# Antibody Fv design against small ribosomal subunit protein bS6

The target is small ribosomal subunit protein bS6 from Endomicrobiia.

Target sequence: MNYESIFIISPEVPAEKIEELTTKAVKIIEDSKGTFKMSQQFGKKRFAYPINKLREGSYVYTEFSGNGETVNALESFFKFNDLIVRFLTVKIEKKKVVAKKTAKSEPQAAKTTNDKGEIK

Starting Fv, numbered sequentially along each chain: VH: EVQLVESGGGLIQPGGSLRLSCSASEFTISDHNMTWVRQAPGKGLEWVSIILKNGDISYADSVKGRFSISRDDSRNTLYLQMNSLRAEDTAVYYCARIKSESPNKNSNGGFDIWGQGTMVTVSS VL: QSALTQPPSASGSPGQSVTISCTGTRSGRGVVDEVSWYQQHPGKAPKLIISENSSRPSGVPARFSGSKSGNRASLTVSGLQTEDEADYYCSSIVYGKMALVFGTGTKVTVL

A model of the two together, with the target as the first chain:
Amino acid sequence: MNYESIFIISPEVPAEKIEELTTKAVKIIEDSKGTFKMSQQFGKKRFAYPINKLREGSYVYTEFSGNGETVNALESFFKFNDLIVRFLTVKIEKKKVVAKKTAKSEPQAAKTTNDKGEIK
Amino acid sequence: EVQLVESGGGLIQPGGSLRLSCSASEFTISDHNMTWVRQAPGKGLEWVSIILKNGDISYADSVKGRFSISRDDSRNTLYLQMNSLRAEDTAVYYCARIKSESPNKNSNGGFDIWGQGTMVTVSS
Amino acid sequence: QSALTQPPSASGSPGQSVTISCTGTRSGRGVVDEVSWYQQHPGKAPKLIISENSSRPSGVPARFSGSKSGNRASLTVSGLQTEDEADYYCSSIVYGKMALVFGTGTKVTVL
């Protein structure tokens, strides 16, 4: 199963710490029977509406393969870490292998289900 | 300074119920992941329950269905409701704060603040 | 059902080094990583001495060091002092279950 996950980090977090958090996420994926494929920092983005009283956050995109155990472990890490404001993990279907969008738009946002944000 | 203080321990018969309290000073409990850890006399540390900042809760298998963790933000207090107590629940119960990850590189995880413990004895 | 095993005891003379292992099984969900170490003197609450495998909190002496390789974490106490006589526990997070686990504990004796 192929997955993509986007997570949003508090805007005050510097790039070195963002890389540290990403490295932890990759370790969790690989320790949970997954295989990391790629990650990309999209940088700081302004929200269309405030999320947790924040008007912006730093976006990180990841792509990996694995199973439900992998996704559960990764999302549990996101829930545990209070520097992570929001996250969304979706399964990639064959026809839609990784939407390679710039940091300005979120292809997964149009297909998100439990995201309360009005992020475009 | 930054403190956690447990209370509510005591002697109880098997099958009984007891509610532990953990009061926080100089920090807000709802800003942190919080946990209960116990230690039977002469034994090691055993994790009991966690409540995450977002309200998600998890329990050790040994206490599921009998114990309930909660917090009261207005009183800045963490609770552990213990029902259907058994002799093997006899232990010192600690509450602990899980350190929030800081944006700077000096941040450390782990249980950085512990209370002094409160003793629960389950005996006939 | 803890997955973390420690030796029950370790000892050394003042000035020597003691190393304590913490090993997990990979059974069930979760892995041994993000290990923290706690020191507990008799009758006292545990105290955090190492977090994130190797990081020392402020106020912890530099003679305490931690490392991790594969499924094994280690705590080393170098320059052993009499006040280092205590019980030591490792701990890790099992993210798939959102569960915490402690090691079985190691009693360190200073000879």

All structures and outcomes here come from computational prediction, and none has been confirmed by experiment.

## 1. VH N104P

VH N104, in CDR-H3, makes no consistent contact with the target. With proline there, the variant scores level with the starting design, which remains the incumbent.

The proline rests against target D82 and the Fv settles in a different position. VH K53 and VH S107 gain polar contacts around target N81 and D82, while VH N33 loses its hydrogen bond to target F80 and VH E101 leaves target K17. The gains and losses plausibly cancel.

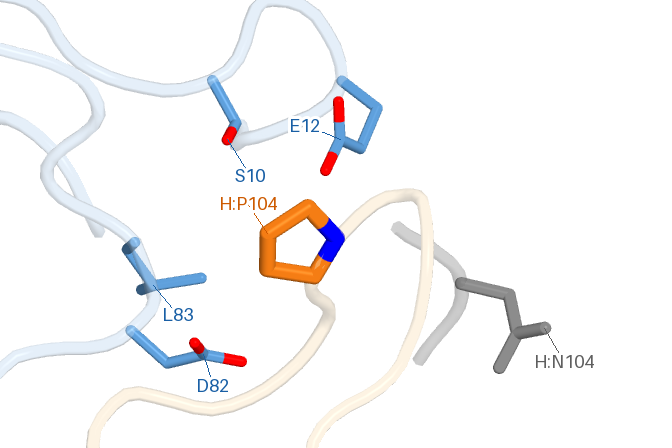
VH N104P near target S10, E12, D82 and L83, with the old binder laid onto the new pose; the old side chain is gray, the new one orange and the target's residues blue. Dashes in these pictures mark polar contacts in a single prediction; the text goes by what most predictions agree on, which may be fewer bonds.

## 2. VL G96D

VL G96, in CDR-L3, only grazes target N72, A73 and S76. Aspartate gives a higher predicted affinity, and this variant becomes the incumbent.

The new side chain lies against target E69 and A73. It brings two negative charges together, so charge pairing does not explain the gain. Added surface contact, or a loop less flexible than with glycine, may outweigh the repulsion.

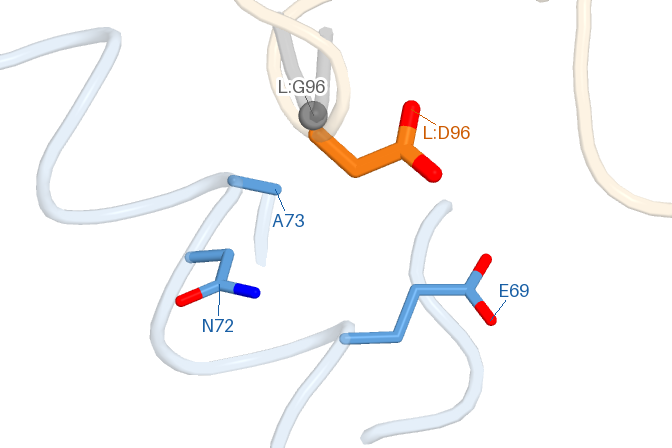
VL G96D with target E69, N72 and A73.

## 3. VH S100R

In CDR-H3, VH S100 forms a hydrogen bond with target D82. The arginine variant outperforms the incumbent in silico and replaces it.

Arginine contacts D82 without forming a salt bridge of its own. New bonds appear elsewhere: VH K53 pairs with D82, the VH E101 backbone hydrogen-bonds to it, and VL E34 pairs with target K24. A positive side chain probably suits this acidic spot and may help seat the neighboring residues.

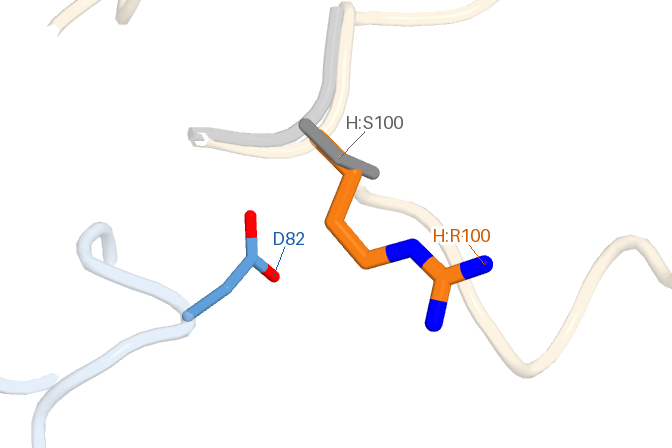
VH S100R with target D82.

## 4. VH P103G

VH P103 sits in CDR-H3 against target E12, V13 and L83. Changed to glycine, it scores far below the incumbent, and proline stays.

Glycine only brushes that patch. VH E101 also loses its close contact with target K17 and its hydrogen bond to target N81, which a new backbone bond from VH N104 to K17 does not offset. The proline ring likely both covers the hydrophobic V13 and L83 and holds the loop in shape.

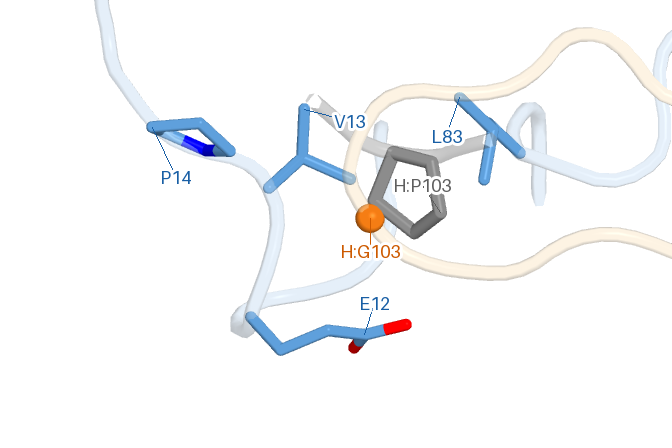
VH P103G with target E12, V13, P14 and L83.

## 5. VL M98W

VL M98, in CDR-L3, leans on target F80. Predicted affinity is much lower with tryptophan, so the change is dropped.

Tryptophan still reaches F80, but the salt bridge from VH D56 to target K79 disappears. A large, rigid ring may crowd a space that flexible methionine can adapt to.

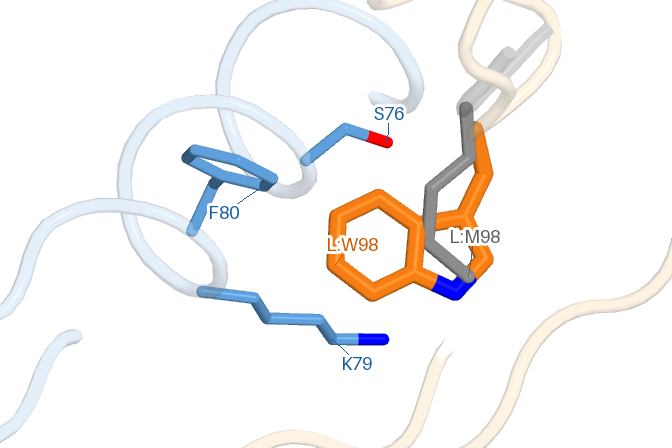
VL M98W with target S76, K79 and F80.

## 6. VH L52I

VH L52, in CDR-H2, lies against target K79 and F80. Isoleucine leaves predicted affinity essentially unchanged, and the incumbent stands.

Both contacts survive, as is reasonable for a hydrophobic side chain of the same size. The salt bridge between VL E34 and target K24 is lost at no evident cost.

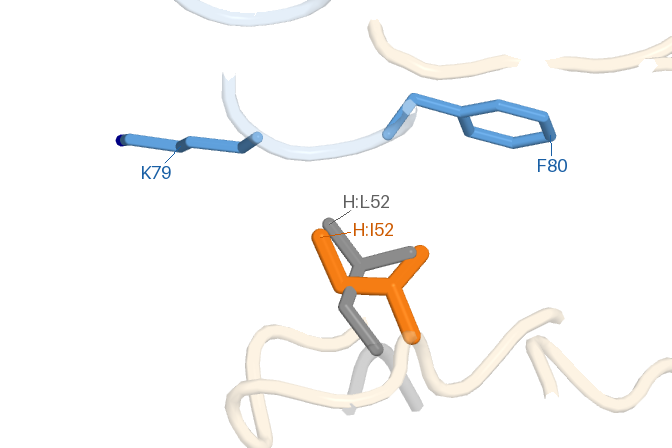
VH L52I with target K79 and F80.

## 7. VH D56S

VH D56, also in CDR-H2, makes a salt bridge with target K79. The serine variant scores about even with the incumbent and is not carried forward.

Serine hardly reaches K79, and VL E34 again parts from target K24. Neither charge pair seems essential, perhaps because water competes for such groups. This also suggests that the lost D56 bridge does not by itself explain trial 5.

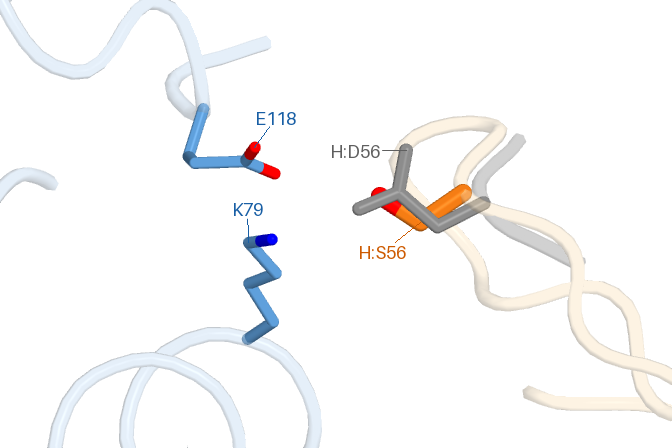
VH D56S with target K79 and E118.

## 8. VL Y95M

VL Y95, in CDR-L3, nestles among target I28, A73, S76, F77 and F80, and its backbone hydrogen-bonds to S76. With methionine the design underperforms severely in silico, so tyrosine is kept.

The variant cannot be placed on the target with confidence, leaving no new contacts to interpret. The broad aromatic ring probably anchors the Fv in this largely hydrophobic site in a way that a thin, flexible chain cannot.

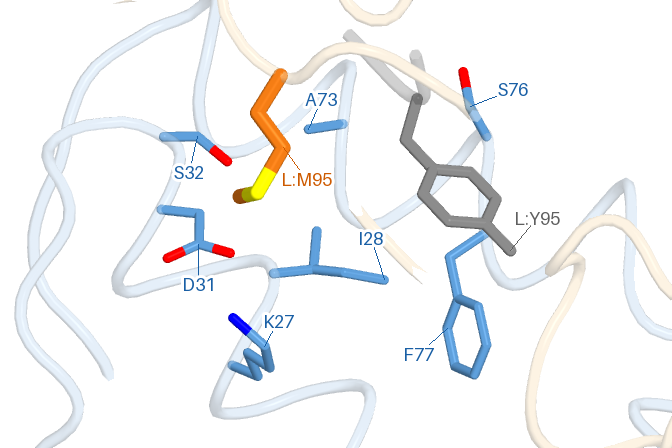
VL Y95M, laid onto the earlier design's pose, with target K27, I28, D31, S32, A73, S76 and F77.

## 9. VH L52W

VH L52, which contacts target K79 and F80, now becomes tryptophan. The result scores far below the incumbent and is set aside.

Tryptophan touches the same residues, but VH I50 loses target F80 and VL D33 loses target K27. Since leucine and isoleucine perform alike, size is the likely problem: the larger ring may push its neighbors off the target.

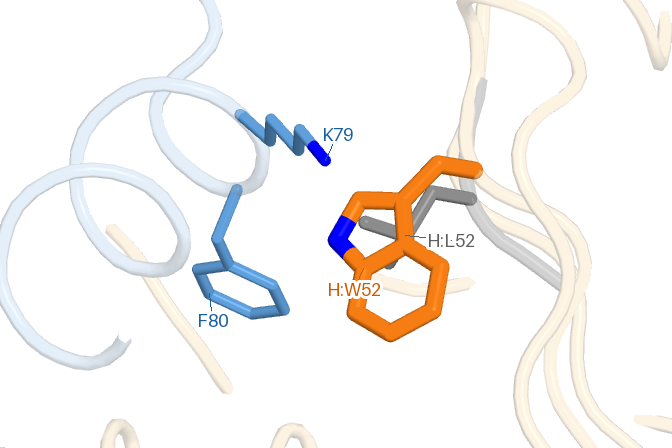
VH L52W with target K79 and F80.

## 10. VH G109Y

VH G109, in CDR-H3, has no lasting contact with the target. Tyrosine here scores above the incumbent, and the variant takes its place.

The new ring meets target F80, with no other contacts gained or lost. It probably fills space left empty by glycine and buries more of the phenylalanine. Bulk near F80 seems to help where there is room, unlike at the already occupied VH 52 and VL 98.

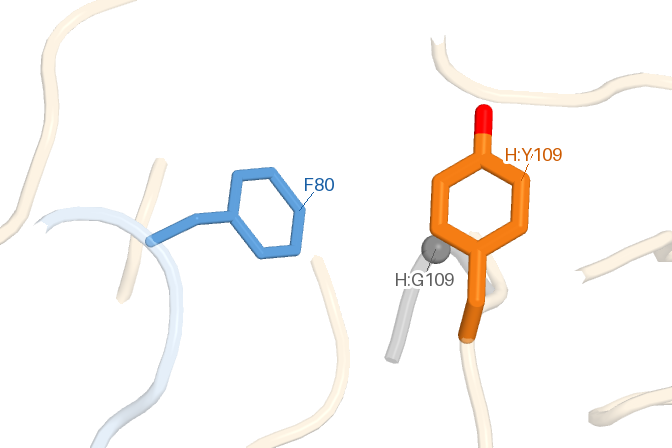
VH G109Y with target F80.

## 11. VL D33F

In CDR-L1, VL D33 rests against target K27. Phenylalanine underperforms in silico, and the incumbent keeps its aspartate.

The ring spreads over target K24, K27 and I28, but the Fv moves and the VH E101 backbone loses its hydrogen bond to target D82. A small acidic residue probably suits these lysines better, and the wider contact may come at the expense of fit elsewhere.

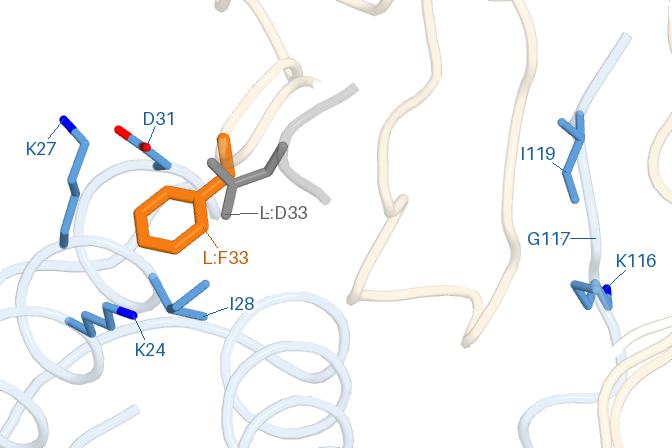
VL D33F with nearby target residues including K24, K27, I28 and D31.

## 12. VH K105T

VH K105, in CDR-H3, hydrogen-bonds to target K17 through its backbone. Threonine makes no appreciable difference to predicted affinity and is not adopted.

The same bond persists. Because it comes from the main chain, the identity of the side chain probably matters little.

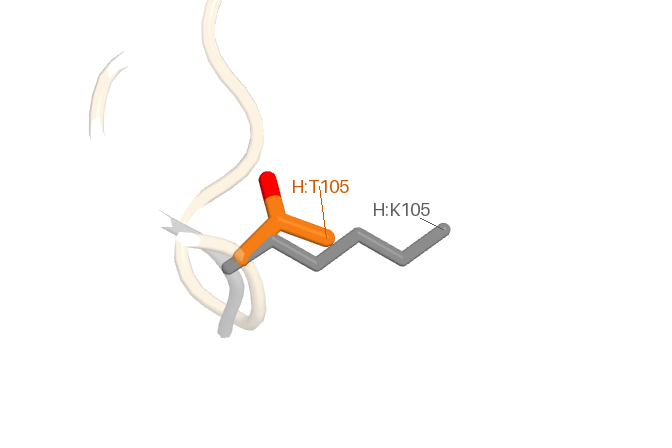
VH K105T, with no target residue near enough to be drawn.

## 13. VH N106S

The next residue, VH N106, makes only glancing contact with target K17 and E20. With serine the design performs on a par with the incumbent in silico, so asparagine remains.

Serine touches the same residues just as lightly. Neither small polar side chain appears to contribute much.

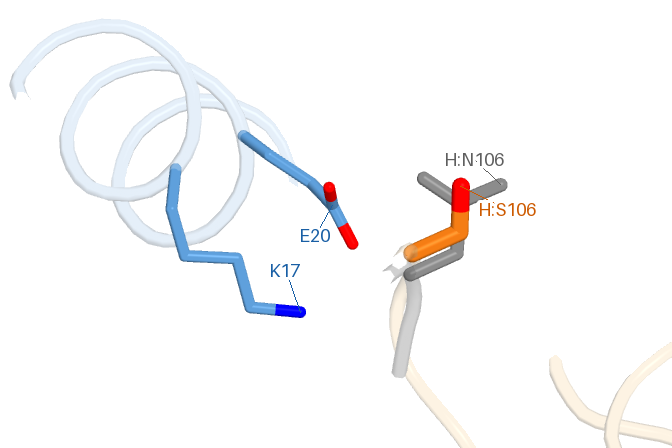
VH N106S with target K17 and E20.

## 14. VH R100Y

VH R100, introduced in trial 3, lies against target D82. Predicted affinity is lower with tyrosine, and arginine is retained.

Tyrosine also contacts D82, but the binding orientation changes. VH I98 loses target F80, and VH E101 moves away from the similarly charged target E20 while giving up its backbone bond to D82. Arginine comes out ahead of both serine and tyrosine, which suggests that positive charge or flexible reach matters more than bulk.

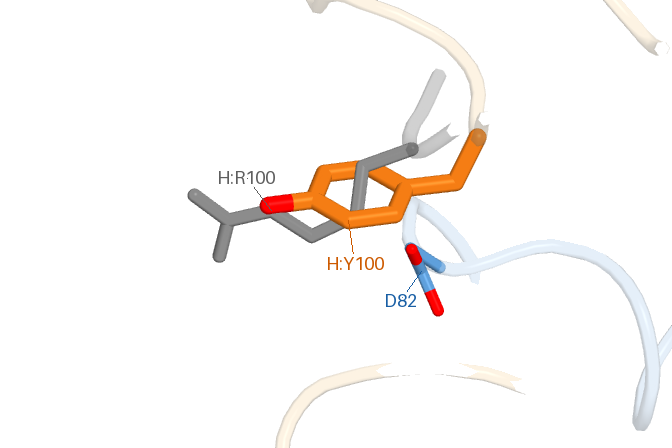
VH R100Y with target D82.

## 15. VH S102G

VH S102, in CDR-H3, only skims target K17 and L83. The glycine variant scores below the incumbent and is discarded.

Its own contacts are as faint as before, so they do not explain the drop. Elsewhere, VH I98 loses target F80 and VL M98 loses target S76. Glycine may loosen CDR-H3, as it may at the adjacent VH 103.

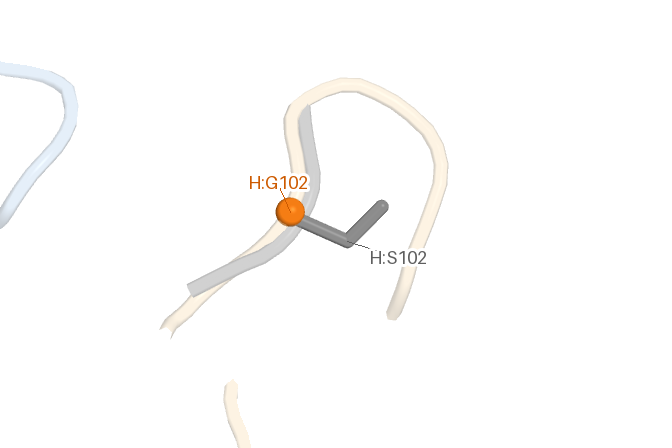
VH S102G, with no target residue near enough to be drawn.

## The resulting design

The best design overall carries VL G96D, VH S100R and VH G109Y. It scores far above the starting Fv, and its interface is predicted with moderate confidence.

Final sequence: VH: EVQLVESGGGLIQPGGSLRLSCSASEFTISDHNMTWVRQAPGKGLEWVSIILKNGDISYADSVKGRFSISRDDSRNTLYLQMNSLRAEDTAVYYCARIKRESPNKNSNYGFDIWGQGTMVTVSS VL: QSALTQPPSASGSPGQSVTISCTGTRSGRGVVDEVSWYQQHPGKAPKLIISENSSRPSGVPARFSGSKSGNRASLTVSGLQTEDEADYYCSSIVYDKMALVFGTGTKVTVL

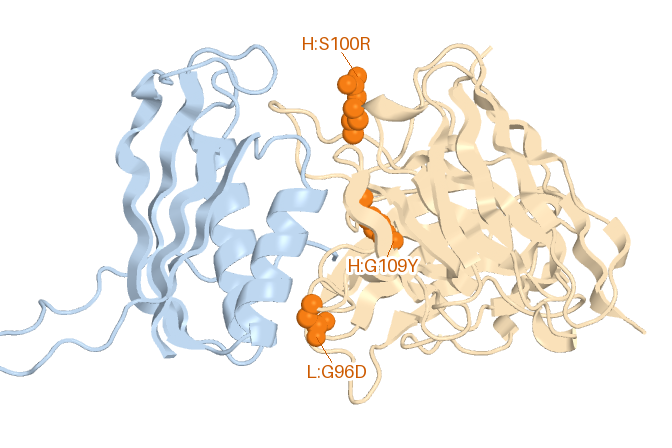
The whole final complex, with the target pale blue, the binder pale orange and the side chains that differ from the start shown as orange spheres.

## What the predictions favor against bS6

The modelled interface centers on target F80 and the adjoining helical surface at I28, A73, S76 and F77. The predictions favor tyrosine at VL 95 to occupy that surface and tyrosine at VH 109 to cover more of F80. VH I50, VH I98 and VL I93 also surround F80, and VH N33 bonds to its backbone, though none of these is varied. Medium-sized hydrophobic side chains suit the flanks: leucine or isoleucine at VH 52 and methionine at VL 98.

CDR-H3 holds a second patch, where proline is favored at VH 103 against target V13 and L83, and arginine at VH 100 beside target D82. Between them, VH E101 links to target K17, N81 and D82. In VL, aspartate is preferred to phenylalanine at 33, next to target K27, and to glycine at 96, despite the nearby target E69. VH 56, 104, 105 and 106 tolerate the changes tried without benefiting.

The predictions argue against tryptophan at VH 52 or VL 98, methionine at VL 95, tyrosine at VH 100 and glycine at VH 102 or 103. They favor filling empty space beside the existing contacts while preserving the shape of CDR-H3.